# A nanobody against a Vagococcus DUF960 protein, edit by edit

Our target is a DUF960 domain-containing protein from Vagococcus.

Target sequence: MFDRQNQYYVTKGVQEAVPYQLQYFCWQLILQRAKENDPTMDYLQIIEFDVDTEHELLTIVHRQEKPEVKQIYHLHLFEEYRSLSVKKIWAIDDGQAQTMLLPEEY

Starting nanobody: EVQLLESGGGEVQPGGSLRLSCAASGFTISDYRMSWYRQAPGKQREWVSTISRRGFIDYAESVKGRFTISRDNAKNTLYLQMSSLRAEDTAVYYCAAHRLKPGSGERKTYWGQGTLVTVKP

A model of the two together, with the target as the first chain:
């Protein structure tokens, strides 16, 4: 799952809501989990964002449901990330394509 | 029993058009994320287009502006209208239905048997 040689796509909703640099970072988190020889990799990867503009902090939770795995990242809220307009995205592997999408776009 | 049956493939000249159909039985297509894929000889199967359960539509960059995905829920049928066809569009085209069950970890993808599209000079 999430094989590096497969094709990776983002929906229009993600393109409009998530800055490209943050899309790329999220893909790297997913690919790193898959690369760690994870027989427990879930076909559904969930990324949640918490933006704190007062403290210039972006918190990212990268999780999956089965089995439960959760990693938390605390990042500086770089200027290019300020256009982020959603709190959650999904990445799914449906057998041939790996798609980053908003949950409502499923 | 879930079945997907593609039809509408054939031989066409460059610049031509074809409409593919994917008739579904055993499930209601509006409950599924529905996609078209294609596989040219000697290549990996590649994603073409998807229509979500709520009607969100996405296309591969190589077909954007030339192909239109749609569905007719009353006929339980998925369509792919292809226009401005090129030699590189020659492939077997597959319909797929994907079901995601959040919280369970279950994923199911159903595939049709494919319909051949050949674009000739």

Every structure and every effect here comes from computed predictions, not from measurement.

## CDR2 and CDR3 around the target's C-terminus

The first step is R to V at position 53, in the binder's CDR2. Think of it as a downgrade to predicted binding. R53 lies against Y106, the target's last residue, and with valine the binder has no reliable placement. Perhaps the short, branched side chain cannot cover the ring as arginine does. The starting sequence remains our working design.

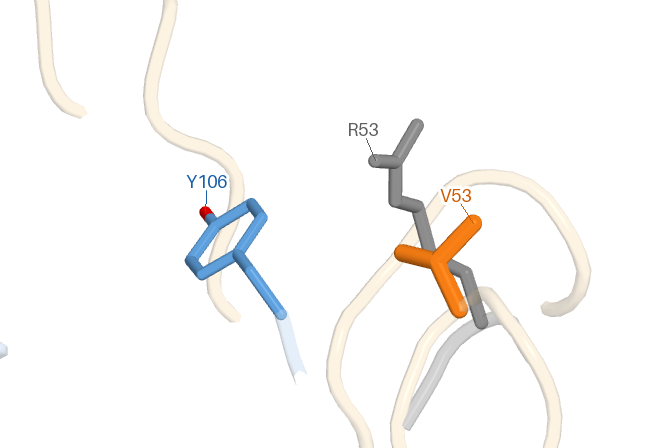
R to V at position 53 beside target Y106, with the old side chain gray, the new one orange and the target's residues blue. The close-ups each come from a single predicted structure, whose polar contacts are dashed; the discussion ignores those that don't recur across predictions.

Next come two CDR3 edits together, H to F at position 98 and K to D at position 101. Predicted affinity stands above that of the working design. H98 rests only on target D94, whereas F98 also reaches target I92 and Y106, both good partners for a nonpolar ring. Position 101 has no lasting target contact before or after. Phenylalanine is the likelier explanation, but this step cannot separate the edits. We carry both forward.

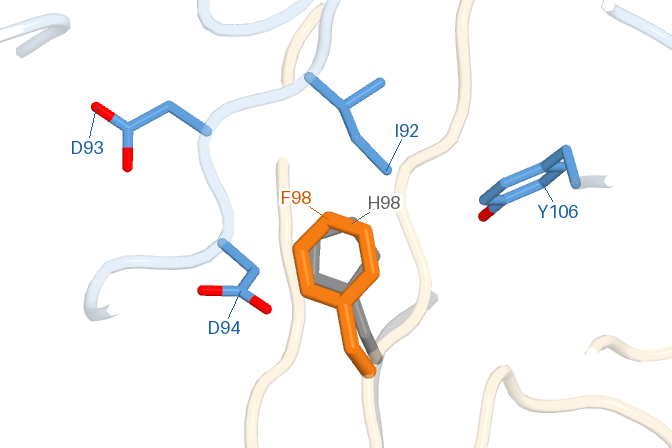
H to F at position 98, among target I92, D93, D94 and Y106.

Now take R to V at position 99. The predicted effect is strongly unfavorable for binding. Binder R99 only grazes target Y106, yet the valine variant yields no dependable complex. The contacts do not explain so large a loss, though the arginine may help shape CDR3. R99 stays.

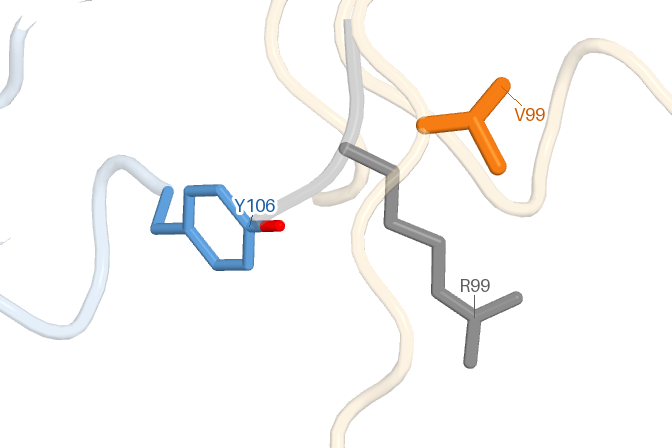
R to V at position 99 near target Y106, with the variant laid onto the earlier design's pose.

The next step pairs F to N at position 56 with F to K at position 98. Relative to the working design, this is predicted to be a far poorer binder. F56, in CDR2, lies along target E104 and E105, while F98 sits against target I92, D94 and Y106. With both rings replaced by polar side chains, the binder finds no convincing position. Lost aromatic packing is a plausible cause, though we cannot divide the blame, and we keep neither edit.

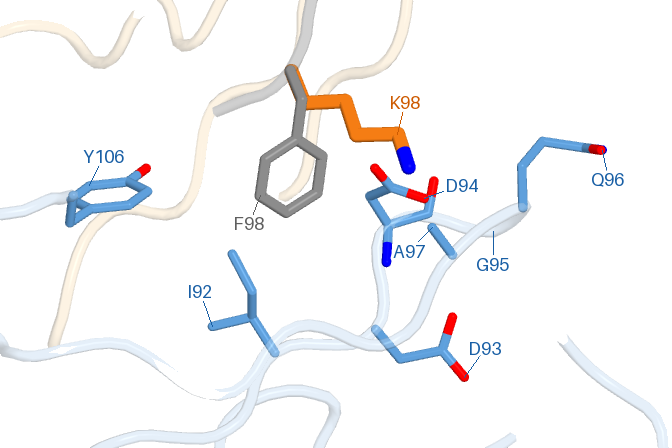
F to K at position 98, superimposed on the earlier pose, with target I92 through A97 and Y106.

What about F to Y at position 98 alone? The binder is now expected to bind much less readily. Tyrosine adds just a hydroxyl to the ring that meets target I92, D94 and Y106, and the binding pose becomes uncertain. We can infer that the site lacks either room for that group or a hydrogen-bond partner to repay its burial. We stay with F98.

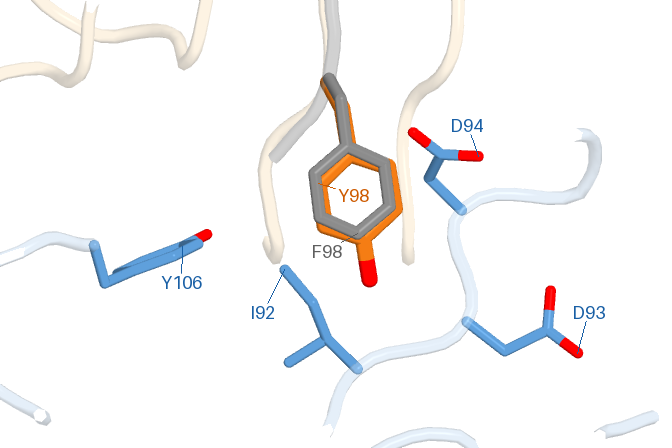
F to Y at position 98, overlaid on the earlier pose beside target I92, D93, D94 and Y106.

Back in CDR2, we have R to I at position 53. Against the working design, the prediction comes out worse. Isoleucine keeps the contact with target Y106, and their backbones form a hydrogen bond. Elsewhere, the backbone of binder G103 gains a hydrogen bond to target K66, while those of binder R45 and W47 lose theirs to target Q7. The binder may be shifting, at the framework's expense. Neither branched nonpolar residue matches arginine here, so R53 remains.

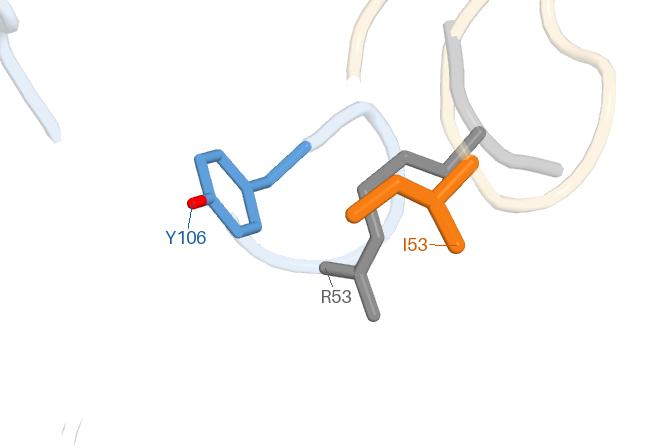
R to I at position 53, next to target Y106.

Then comes F to N at position 98. Think of this as a large downgrade to modelled binding. Asparagine is small and polar, poorly suited to replace a ring lying against target I92 and Y106, and no trustworthy pose emerges. Taken with histidine and tyrosine, it suggests that this spot prefers an entirely nonpolar ring. F98 is retained.

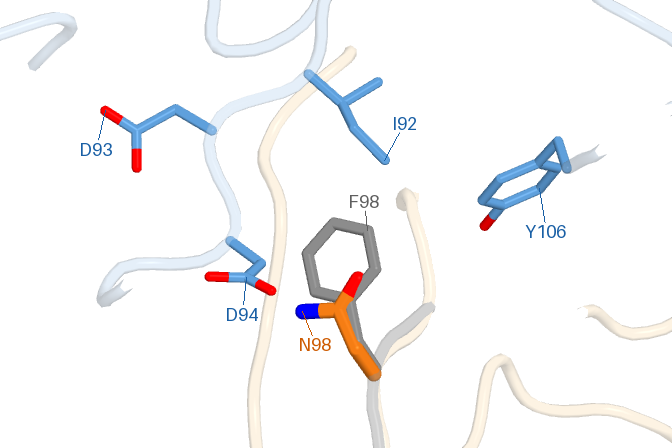
N in place of F at position 98, laid onto the earlier pose with target I92, D93, D94 and Y106.

## The loops facing target K12, Y43 and D93

Our next edit is D to T at position 58, in CDR2. Computed affinity falls far below that of the working design. D58 touches target T11 and hydrogen-bonds to the backbone of target K12; with threonine, the complex cannot be placed with confidence. A carboxylate is a strong acceptor for a backbone amide, and threonine's shorter, neutral side chain probably cannot stand in for it. We keep D58.

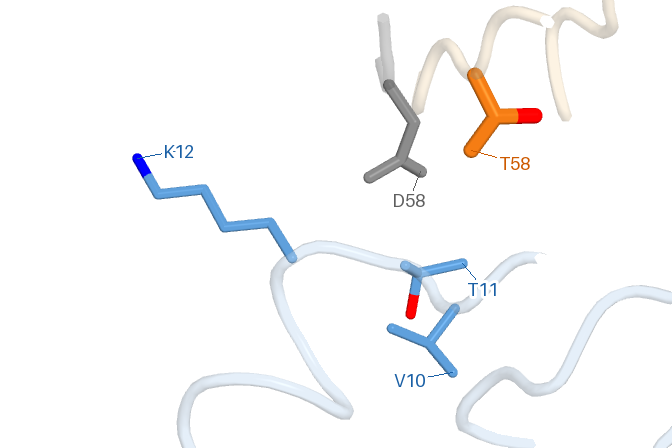
D to T at position 58, facing target V10, T11 and K12.

Over in CDR3, consider R to M at position 107. Its predicted effect on binding is very unfavorable. R107 lies against target Y43 and D94, hydrogen-bonds to the backbone of target D93, and forms a salt bridge with that same aspartate. Methionine offers length without charge or a side-chain donor, and the variant has no well-defined pose. That points to arginine's charged tip as important, and the edit is dropped.

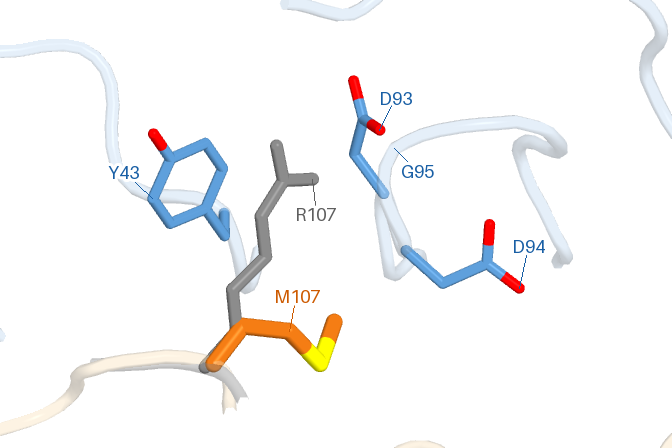
R to M at position 107, superimposed on the earlier pose with target Y43, D93, D94 and G95.

At the same site, we take R to I at position 107. Compared with the working design, it makes a much poorer binder in the prediction. Again there is no reliable complex. Isoleucine, like methionine, cannot supply the polar bonds to target D93, so nonpolar bulk near target Y43 appears insufficient. R107 stays.

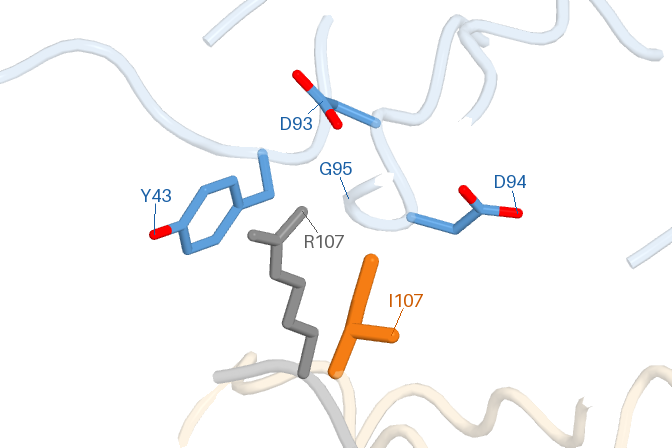
R to I at position 107, overlaid on the earlier pose near target Y43, D93, D94 and G95.

Now we make L to W at position 100. The nanobody is predicted to bind far less readily. L100 nestles against target Y43, L44 and Y106, and its backbone hydrogen-bonds to Y106. Those neighbors suit a hydrophobic residue, yet tryptophan leaves the binder's placement unresolved. Its double ring is probably too large for the space, so we hold on to leucine.

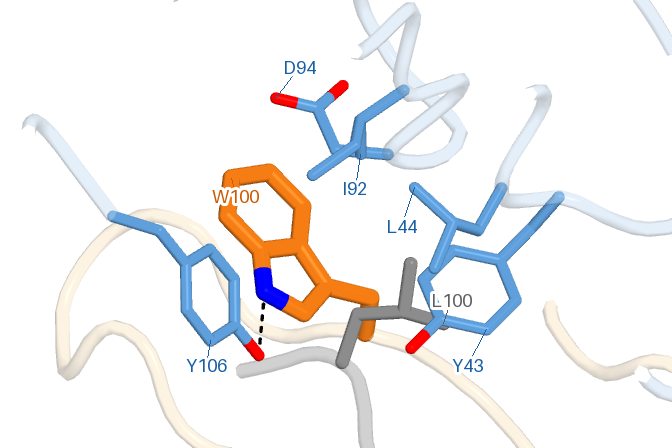
L to W at position 100, among target Y43, L44, I92, D94 and Y106.

Two CDR2 edits follow, R to N at position 54 and D to E at position 58. Set beside the working design, the pair is predicted to do worse. R54 rests against target E104, and N54 instead hydrogen-bonds to its backbone. E58 preserves the contacts with target T11 and K12, but the longer side chain brings its negative charge near target E105.

Across the interface, binder R107 loses its hydrogen bond and salt bridge to target D93, and binder T109 loses its hydrogen bond to the backbone of target D94. Charge repulsion might be nudging the binder, although either edit could be responsible. Neither goes forward.

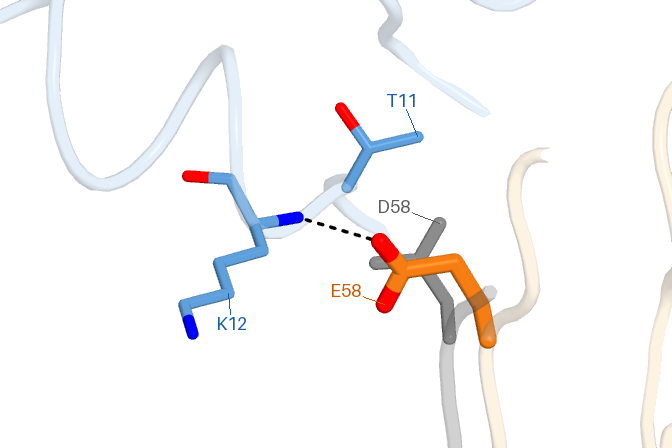
D to E at position 58, with target T11 and K12.

## Along target D94, L44 and W90

Here is T to S at position 109, in CDR3. Think of it as an upgrade to predicted binding. T109 hydrogen-bonds to the backbone of target D94, while serine at this step merely brushes that residue. Meanwhile, binder F98 gains contact with target D93. The local contact does not explain the gain, but losing a methyl group may let the loop settle differently. S109 joins the working design.

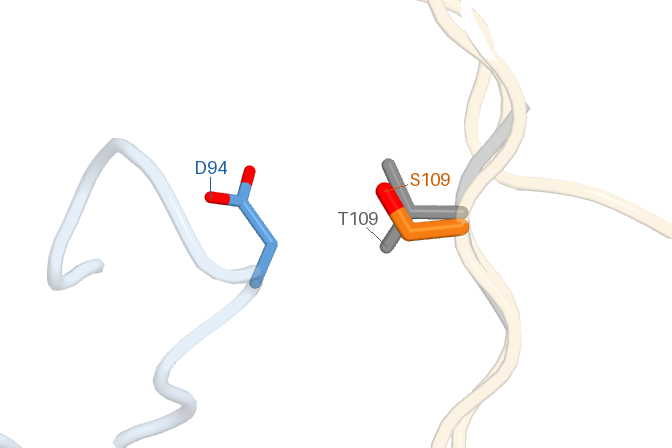
T to S at position 109, beside target D94.

Next is P to I at position 102. Expected affinity stands far below that of the working design. Proline touches target L44, and isoleucine reaches both L44 and W90, but binder R107 loses its hydrogen bond to the backbone of target D93. The branched side chain may disturb the loop at a cost that outweighs the added nonpolar contact. We set this edit aside.

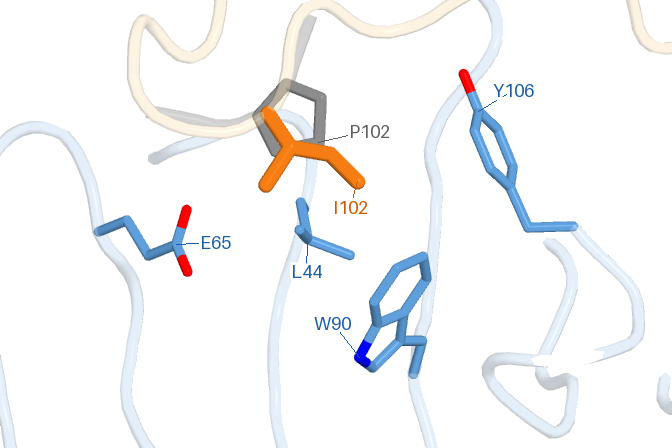
P to I at position 102, with target L44, E65, W90 and Y106.

Then we have P to R at position 102. The computed effect is favorable for binding. Arginine also lies against target L44 and W90, and it adds a salt bridge to target E65. Its flexible stem seems to suit the nonpolar surface while its charged end reaches the acid. Since isoleucine meets the same nonpolar residues, that packing alone is unlikely to account for the gain. We carry R102 forward.

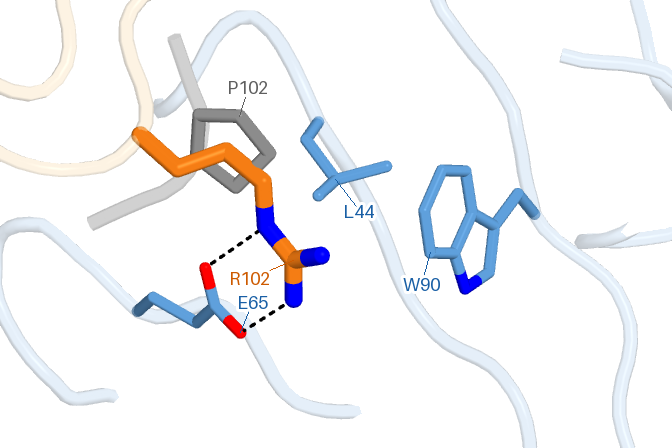
P to R at position 102, with target L44, E65 and W90.

## CDR3 and CDR2 near target I92, T11 and E65

This step combines F to K at position 98 with R to P at position 102. Relative to the working design, we get a far poorer predicted binder. Gone are the ring against target I92, D93, D94 and Y106 and the arginine that pairs with target E65, and no credible pose remains. Earlier designs have a defined pose with P102, which casts suspicion on lysine, but its effect is not isolated. Both edits are discarded.

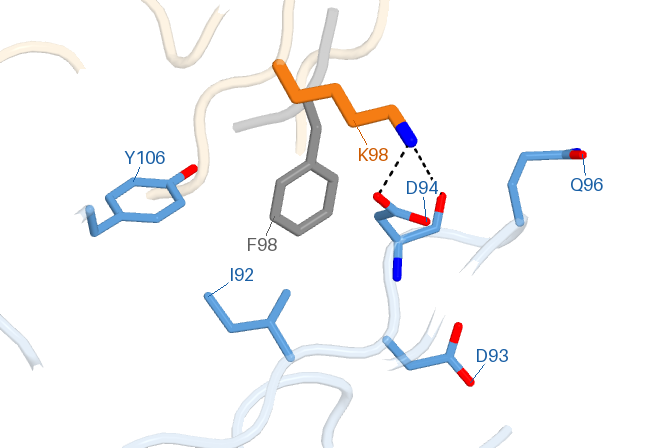
F to K at position 98, among target I92, D93, D94, Q96 and Y106.

Returning to CDR2, we make D to H at position 58. The binder is expected to bind much less readily. Histidine still touches target T11 and also meets target E105, but the hydrogen bond to the backbone of target K12 disappears. This supports the idea that the site needs a good acceptor more than extra surface contact. D58 stays.

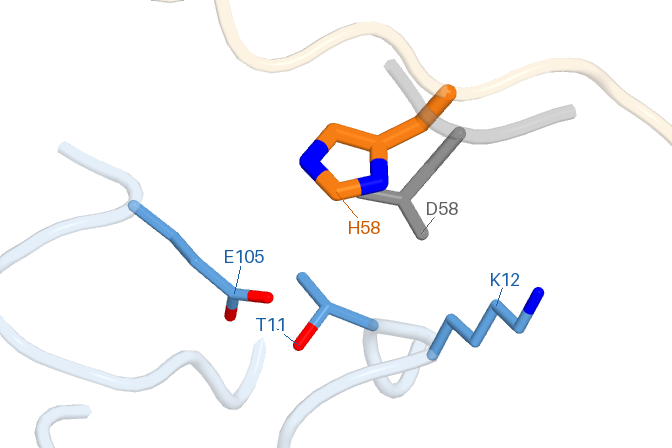
D to H at position 58, near target T11, K12 and E105.

Now consider R to H at position 102. Against the working design, the prediction is far worse. Histidine keeps contact with target L44 but loses W90, and the salt bridge to target E65 becomes a hydrogen bond. Binder R33 also loses contact with target I92. Shorter and mostly uncharged, histidine apparently cannot span this patch as arginine does. We keep R102.

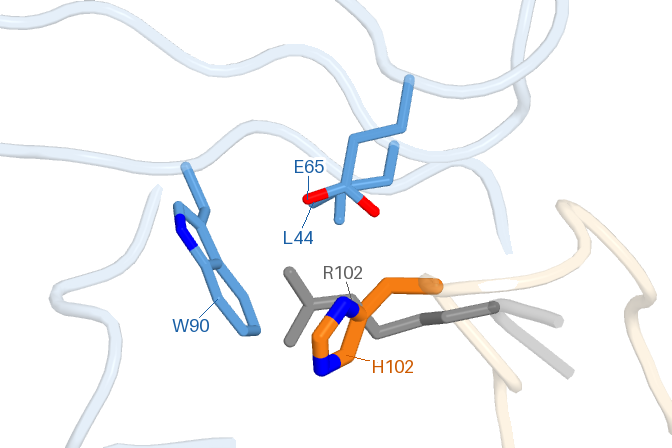
R to H at position 102, with target L44, E65 and W90.

## The interface as a whole

The best design overall is: EVQLLESGGGEVQPGGSLRLSCAASGFTISDYRMSWYRQAPGKQREWVSTISRRGFIDYAESVKGRFTISRDNAKNTLYLQMSSLRAEDTAVYYCAAFRLDRGSGERKSYWGQGTLVTVKP

It carries H to F at position 98, K to D at position 101, P to R at position 102 and T to S at position 109. Its predicted binding is far better than that of the start, and its interface is modelled with confidence.

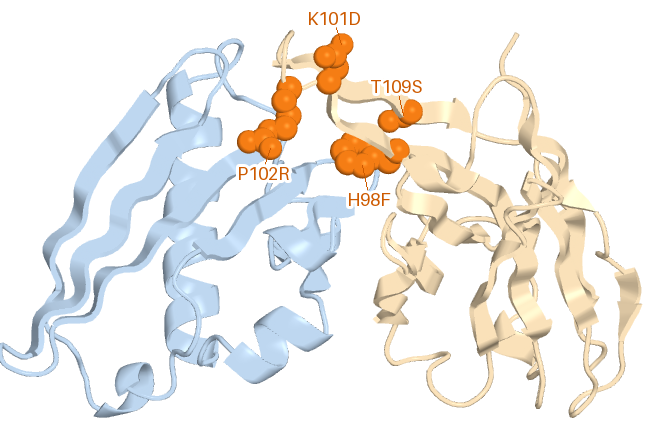
The final complex, with the target pale blue, the binder pale orange and the side chains that differ from the start as orange spheres.

So what does this target want? In the binder's CDR3, the predictions favor phenylalanine at 98, against target I92, D93, D94 and Y106, and a leucine-sized nonpolar residue at 100, against target Y43, L44 and Y106. They favor arginine at 102 and 107, each combining packing with a salt bridge, to target E65 and D93 respectively. Serine is preferred to threonine at 109, and in the final complex it does hydrogen-bond to the backbone of target D94. D101 has no demonstrated role of its own.

In CDR2, the predictions favor aspartate at 58 for the backbone of target K12, and arginine at 53 beside target Y106. The ring at 56 looks worth keeping, though it is only changed as part of a pair. Binder R33, Y37, W47, S52 and W111 also contact the target, but no step tests them.

The predictions argue against polar groups at 98, tryptophan at 100, nonpolar replacements at 53 and 107, isoleucine or histidine at 102, and loss of the carboxylate at 58. They also argue against valine at 99, where the arginine appears to matter despite hardly meeting the target.